# A nanobody against a Duganella toxin domain

The target is a bacterial toxin 43 domain-containing protein from an unclassified Duganella.

Target sequence: MAEKASGWPVTGGSGPAAGIIGITDTTSVRALCRYYPPGNGVEFVYVPSARQFVTGRPSICSFNGSPHQQLAHSINAVHSYVLGGMLQRGPHGEFLTNEQSGHYGQNWTNFYRHFLPKWLAEMTGLAVRHQSWEAK

Starting nanobody: QVQLVESGGGLVQAGGSLRLSCAASGYTSSIKPMGWYRQAPGKERELVAGIIIPSGETYYADSVKGRFTISRDNAKNTVYLQMNSLKPEDTAVYYCAAETIIPGPRSYWGQGTQVTVSS

Co-folded model of the target and the binder:
């Protein structure tokens, strides 16, 4: 069931920043469904209060911060309650999310561990598996 | 600090309905999600339903979807769980829970209310 994406969707109209993919008022859920992050995954941020999920790397990185902070900045979410992690695709095309974010990983709670996979699966129609971050 | 008080539990026949209430007090302006957990004897506590403030996004465990509805009274910092078509398997202590983000994520719990569904 997995689909591959070209990476960096262009939505029709004003958007928060070029080079991001996700669920926002200016991005396409279809593009997210087709997106296969390179390597061992790509950063994502989730903003529950705004119903936003974004991944990718902004094509202009003027903000001096971590990749997660740059993502949050690109959608003007630096003052929001932000959850962060890494996004991968599994062998059956499911989304794999975790909590690996130095800046936003500590914000995960049991509510959001349940909310994200259910909400993301509803929005995309794809299975989602979430793995809690255990820092050492 | 936040205090949560549940009410509305009781004994009900299978197929019946109950409505649980959870009133929040204290520093309630910082509450982001609220919801309900339940714990039956010999089982782990499970998240049953939740709602995120202010978006209103809801969550339901698969076992209650379609039968239970969570809602919030915006004026009263009160969350409700309407439980319809109750089954004996729904018998548990139901706990209200809330989370705040200031100064960092914290969880708050009510004392629990018993729901017993007889066959």
């Amino acid at each position: 069931m997995a689909e591959k994406a070209s990476g960096w969707p262009v939505t029709g109209g004003s958007g928060p920043a070029a080079g991001i993919i996700g669920i926002t008022d200016t991005t396409s859920v279809r593009a997210l469904c087709r997106y296969y992050p390179p390597g061992n995954g790509v950063e994502f941020v989730y903003v529950p209060s705004a119903r936003q999920f974004v991944t990718g790397r902004p094509s202009i990185c003027s903000f001096n911060g971590s990749p997660h902070q740059q993502l949050a900045h690109s959608i003007n979410a630096v003052h929001s309650y932000v959850l962060g992690g890494m996004l991968q695709r599994g062998p059956h095309g499911e989304f794999l999310t975790n909590e690996q974010s130095g800046h936003y990983g500590q914000n995960w709670t049991n509510f959001y561990r349940h909310f994200l996979p259910k909400w993301l699966a509803e929005m995309t129609g794809l299975a989602v598996r979430h793995q809690s971050w255990e820092a050492k | 600090q936040v205090q949560l008080v549940e009410s509305g539990g009781g004994l009900v026949q299978a197929g019946g309905s109950l409505r649980l209430s959870c009133a929040a007090s204290g520093y309630t302006s910082s509450i982001k999600p609220m919801g309900w957990y339940r714990q039956a004897p010999g089982k782990e506590r499970e998240l049953v339903a939740g709602i995120i403030i202010p978006s209103g996004e809801t969550y339901y465990a698969d076992s209650v979807k379609g039968r239970f509805t969570i809602s919030r009274d915006n004026a009263k910092n009160t969350v409700y769980l309407q439980m319809n078509s109750l089954k004996p398997e729904d018998t548990a202590v139901y706990y209200c829970a809330a989370e705040t983000i200031i100064p960092g994520p914290r969880s708050y719990w009510g004392q629990g209310t018993q729901v017993t569904v007889s066959s």

Numbering is sequential along each chain, not by an antibody scheme. All structures and changes in binding are computed, and none has been confirmed experimentally.

The nanobody sits against a helical, aromatic patch formed by target F111, Y112, H114 and F115, which it covers with P33, L47, I52 and Y59. Around this patch, binder Y37 and E99 hydrogen-bond to target N110 and T109, and binder E57 forms a salt bridge with target R51. This design is the first lead, and all replacements are in the binder.

## E to D at position 57

Shortening this CDR2 acid is expected to enhance affinity. E57 pairs with target R51 and rests on W119, but also lies near the negative E122. D57 keeps only the salt bridge, so the gain probably comes from escaping repulsion. The mutant becomes the current lead.

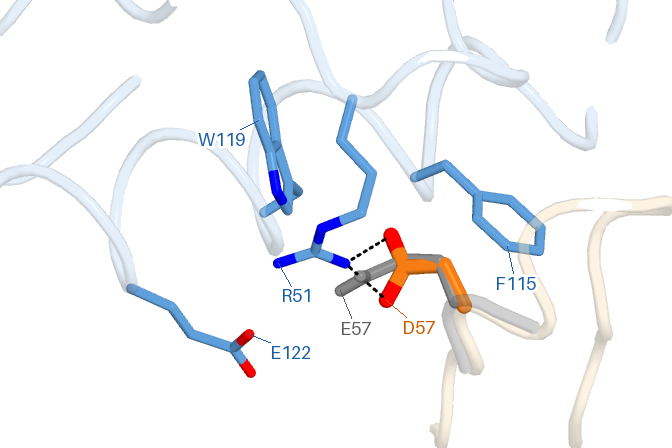
E to D at position 57 beside target R51, F115, W119 and E122, with the old side chain gray, the new one orange and target residues blue. Each close-up shows one of several predicted models, with close polar atoms joined by dashes; the description keeps to bonds found in a majority of the models.

## P to L at position 33, Y to F at position 59

This pair underperforms badly in silico and is dropped. In the lead, P33 in CDR1 touches target F111 and Y112, while Y59 in CDR2 lies along target H114, F115 and K118. The mutant has no reliable placement, leaving open whether leucine's bulk or the missing hydroxyl is responsible.

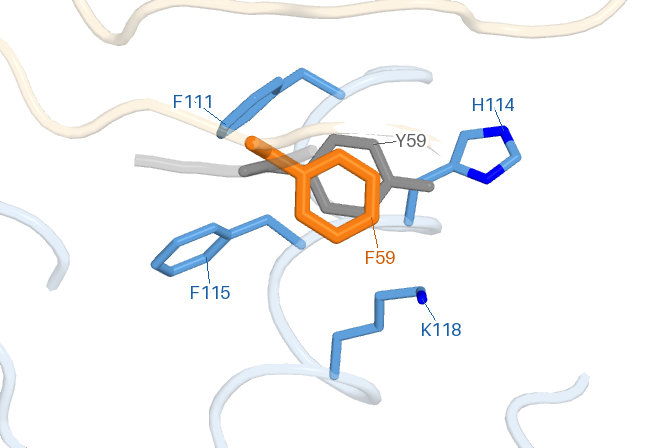
Y to F at position 59, with target F111, H114, F115 and K118.

## P to V at positions 33 and 105

With two valines, the mutant outperforms the current lead in silico and succeeds it. V33 still meets target F111 and Y112, and V105 in CDR3 keeps target N107 but leaves T109. Target F111 trades binder Y37, A97 and E99 for I52 and Y59 as packing partners, and binder D57 reaches target F115. Closer CDR2 packing may explain the gain, though neither valine can be credited alone.

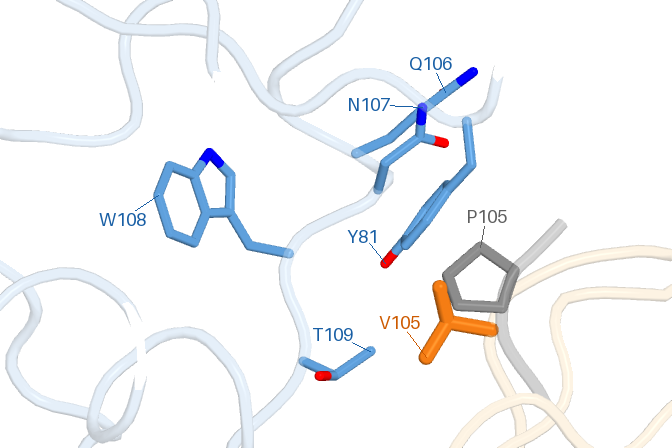
P to V at position 105, with target Y81, N107 and T109.

## G to L at position 50, S to R at 55, D to A at 57

These CDR2 replacements are expected to reduce affinity sharply and are discarded. Binder G50 only grazes target F111, as S55 does target R51. No dependable complex emerges, but leucine may crowd F111, while adding arginine and removing the acid could turn attraction to R51 into repulsion.

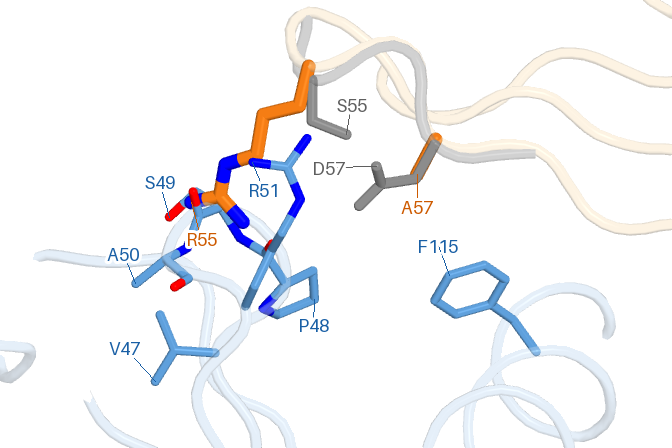
D to A at position 57 and S to R at 55, overlaid on the earlier pose near target S49, R51 and F115.

## G to K at position 50, D to S at 57, Y to H at 59

The mutant underperforms by a wide margin in silico, with no convincing binding mode, so the lead stands. Lysine would bring charge beside the nonpolar target F111, serine cannot form the salt bridge, and histidine offers the helix a smaller ring. Any of these could contribute.

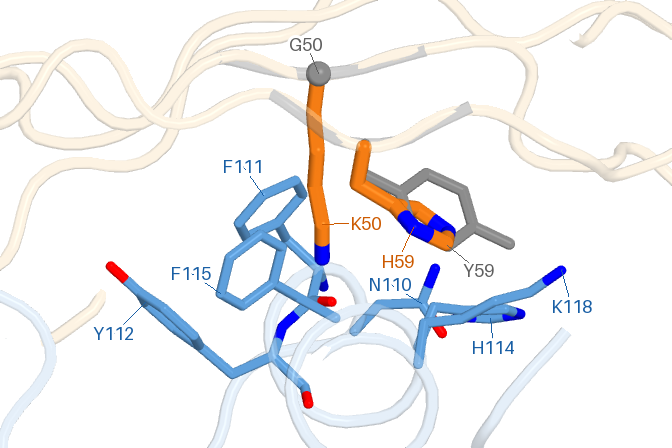
Y to H at position 59 and G to K at 50, overlaid on the earlier pose near target F111, H114, F115 and K118.

## D to S at position 57, E to D at position 99

Reduced affinity is expected for this pair, which is not kept. The nanobody docks differently, and S57 has no stable partner. In CDR3, E99 hydrogen-bonds to target T109 and the F111 backbone, whereas D99 engages target R51, W119 and M123. R51 may be recruiting a substitute for its lost acid.

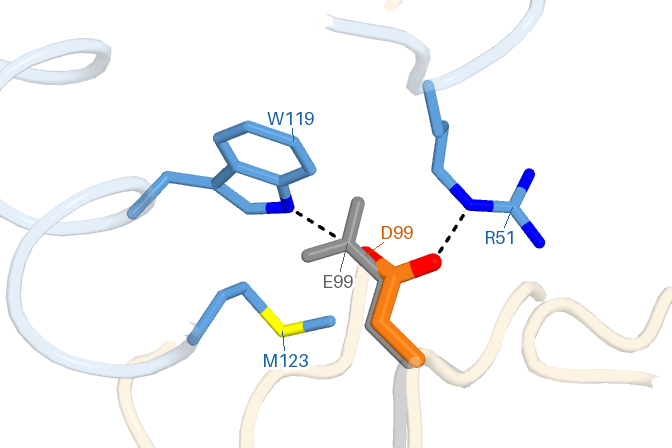
E to D at position 99, with the old binder overlaid on the new pose near target R51, W119 and M123.

## G to I at position 50, S to G at 55, V to L at 105

This combination falls far short of the current lead in silico and is set aside. Isoleucine adds bulk beside target F111, glycine may loosen the loop near target R51, and leucine enlarges the side chain facing target N107. Without a trustworthy structure, the cause is unresolved.

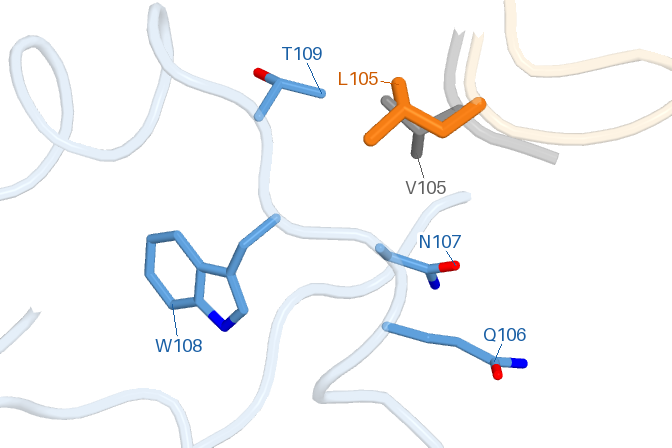
V to L at position 105, overlaid on the earlier pose near target N107 and T109.

## S to R at position 55, D to N at 57, Y to F at 59

A large reduction in affinity is expected, and the lead is unchanged. Asparagine has aspartate's shape without its charge, arginine adds a positive charge near target R51, and phenylalanine removes a hydroxyl beside the helix. The complex cannot be modelled reliably, so these remain only candidate causes.

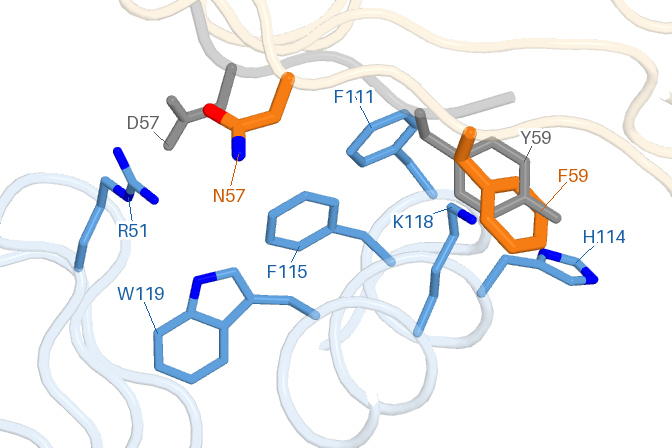
Y to F at position 59 and D to N at 57, with target R51, F111, H114, F115 and K118.

## Y to Q at position 59

Glutamine here underperforms severely in silico and is rejected. Binder Y59 spans target F111, H114, F115 and K118, and this single replacement leaves no credible docking. A flexible amide probably cannot stand in for the broad face of the ring.

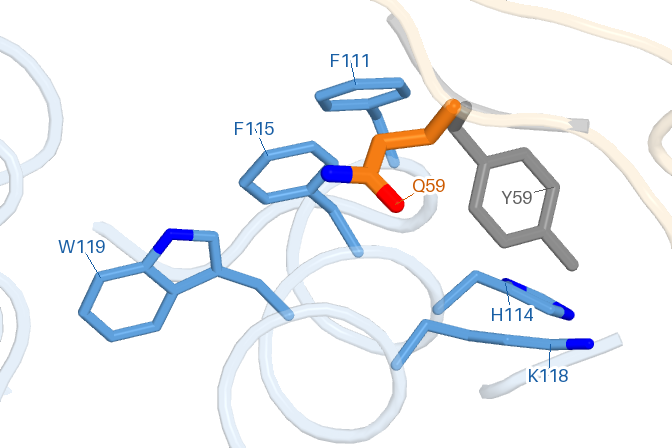
Y to Q at position 59, overlaid on the earlier pose near target F111, H114, F115 and K118.

## K to Q at position 32, E to D at 99, G to R at 104

Together these are expected to enhance affinity, and the mutant becomes the current lead. K32 in CDR1 has no lasting contact, but Q32 lies against target Y81 and Y112 and hydrogen-bonds to the latter, a plausible source of the gain. D99 retains target T109 while giving up the F111 backbone. Position 104 makes no steady contact either way.

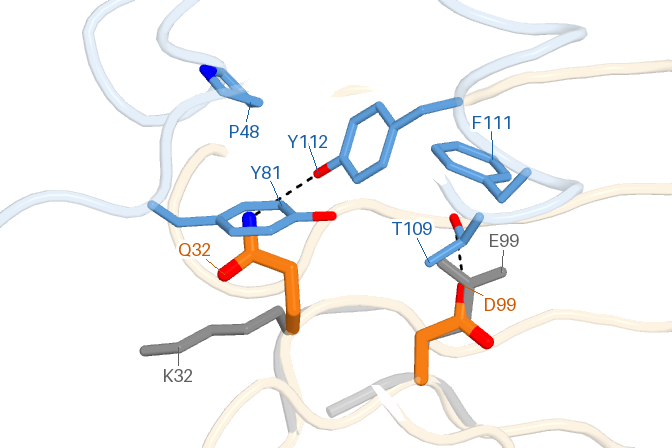
E to D at position 99 and K to Q at 32, with the old binder overlaid on the new pose near target Y81, T109, F111 and Y112.

## Q to R at position 32, V to I at 33, I to V at 52

The mutant underperforms heavily in silico and is abandoned. R32 loses both target tyrosines, and V52 in CDR2 keeps target F111 but loses Y112 and F115, although I33 adds target T109. The nanobody shifts, breaking hydrogen bonds to target N110, R51 and T109. Thinner coverage of the aromatic patch may be the cause.

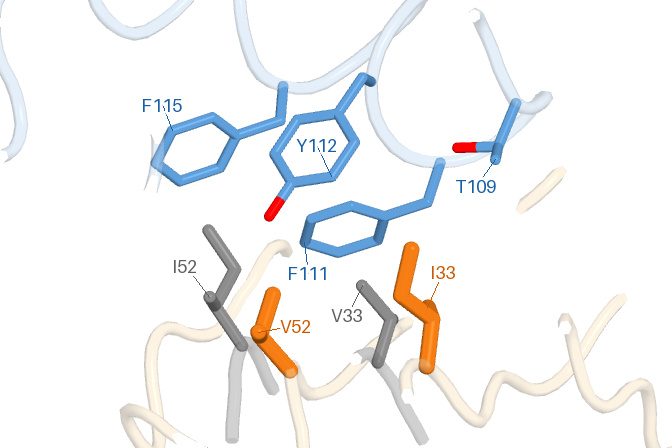
I to V at position 52 and V to I at 33, with target T109, F111, Y112 and F115.

## S to T at positions 55 and 107

Predicted affinity is essentially unchanged, and the lead stays. Binder S55 has a backbone hydrogen bond to target R51, which T55 exchanges for packing against S49 and R51, perhaps an even trade. Binder position 107 has no persistent contact in either form.

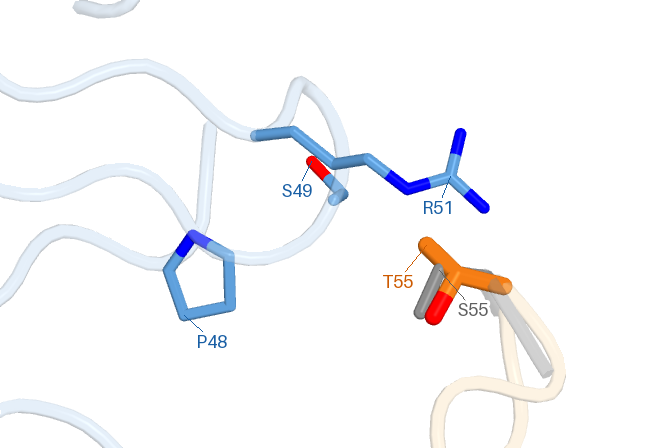
S to T at position 55, with target P48, S49 and R51.

## V to A at position 33, P to A at 54, D to S at 57

These smaller side chains are expected to reduce affinity and are not adopted. A33 loses target Y112, while A54 moves closer to target S49. S57 hydrogen-bonds to target R51, probably a weaker link than the salt bridge. The backbone of binder Y60 also loses a hydrogen bond to target K118.

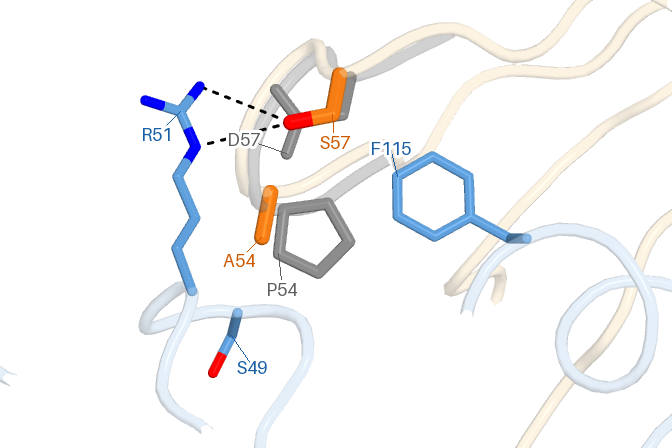
D to S at position 57 and P to A at 54, with target S49, R51 and F115.

## V to I at position 33, S to Y at 55, D to N at 99

This mutant underperforms the current lead in silico and goes no further. I33 again reaches target T109, but neighboring Q32 loses target Y81 and Y112. Y55 rests on target S49 without the backbone bond to R51, and N99 touches target T109 without hydrogen-bonding. The added packing apparently fails to offset these losses.

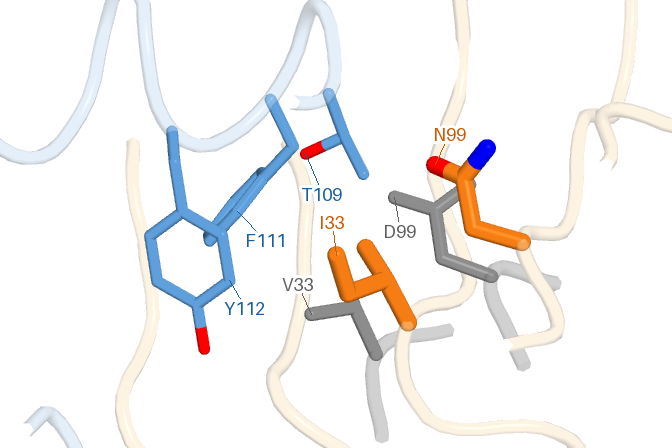
V to I at position 33 and D to N at 99, with target T109, F111 and Y112.

## S to T at position 55, T to V at 100, I to L at 101

Enhanced affinity is expected, and all three replacements are kept. T55 now combines packing on target S49 and R51 with the backbone bond. In CDR3, L101 stays on target Y81, and position 100 still lacks a steady contact. Binder P54 gains target S49 and binder V105 gains target Y81 and T109, though Q32 releases target Y112. Since T55 gave no gain in its earlier pairing, the CDR3 replacements may contribute.

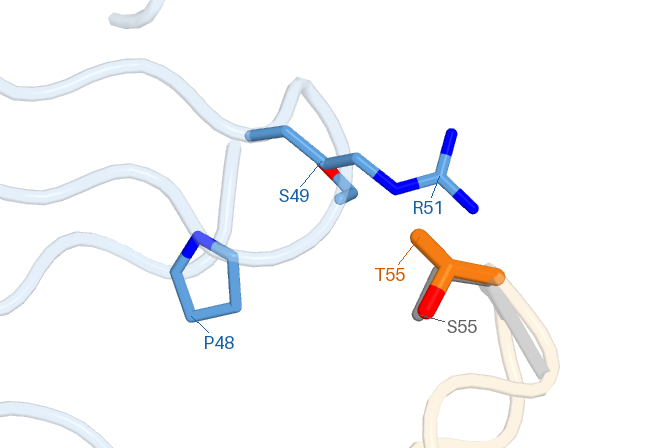
S to T at position 55, with target P48, S49 and R51.

## What the predictions favor

This last mutant is the best overall and far outperforms the starting design in silico, with a confidently modelled interface.

Final nanobody: QVQLVESGGGLVQAGGSLRLSCAASGYTSSIQVMGWYRQAPGKERELVAGIIIPTGDTYYADSVKGRFTISRDNAKNTVYLQMNSLKPEDTAVYYCAADVLIPRVRSYWGQGTQVTVSS

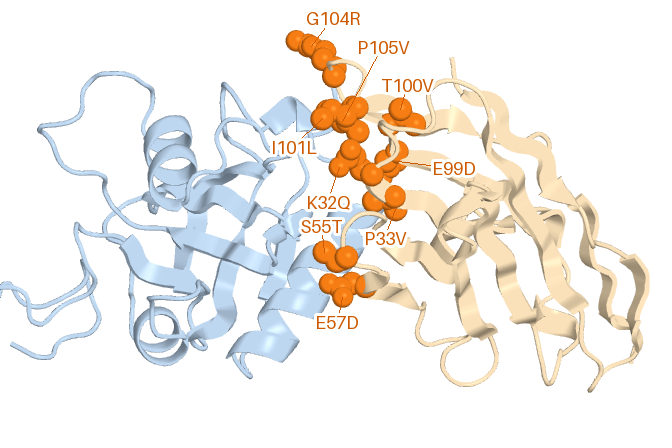
The whole final complex, with the target pale blue, the binder pale orange and side chains that differ from the start as orange spheres.

The predictions favor covering target F111, Y112, H114 and F115 with binder V33, L47, I52 and Y59, and pairing target R51 with a short acid at 57. The evidence is most direct for aspartate over glutamate at 57 and tyrosine over glutamine at 59, the replacements tested alone.

At the rim, they favor serine or threonine at 55, an acid at 99 for target T109, and Q32, L101 and V105 around target Y81. In the framework, binder Y37 hydrogen-bonds to target N110, while Y60 and D62 engage target K118, despite the like charge of binder K65 nearby.

Replacements to avoid, mostly judged in combination, are bulk at 50, arginine at 32 or 55, a neutral residue at 57, loss of tyrosine at 59, shortening at 52, and exchanging V33 for something larger or smaller.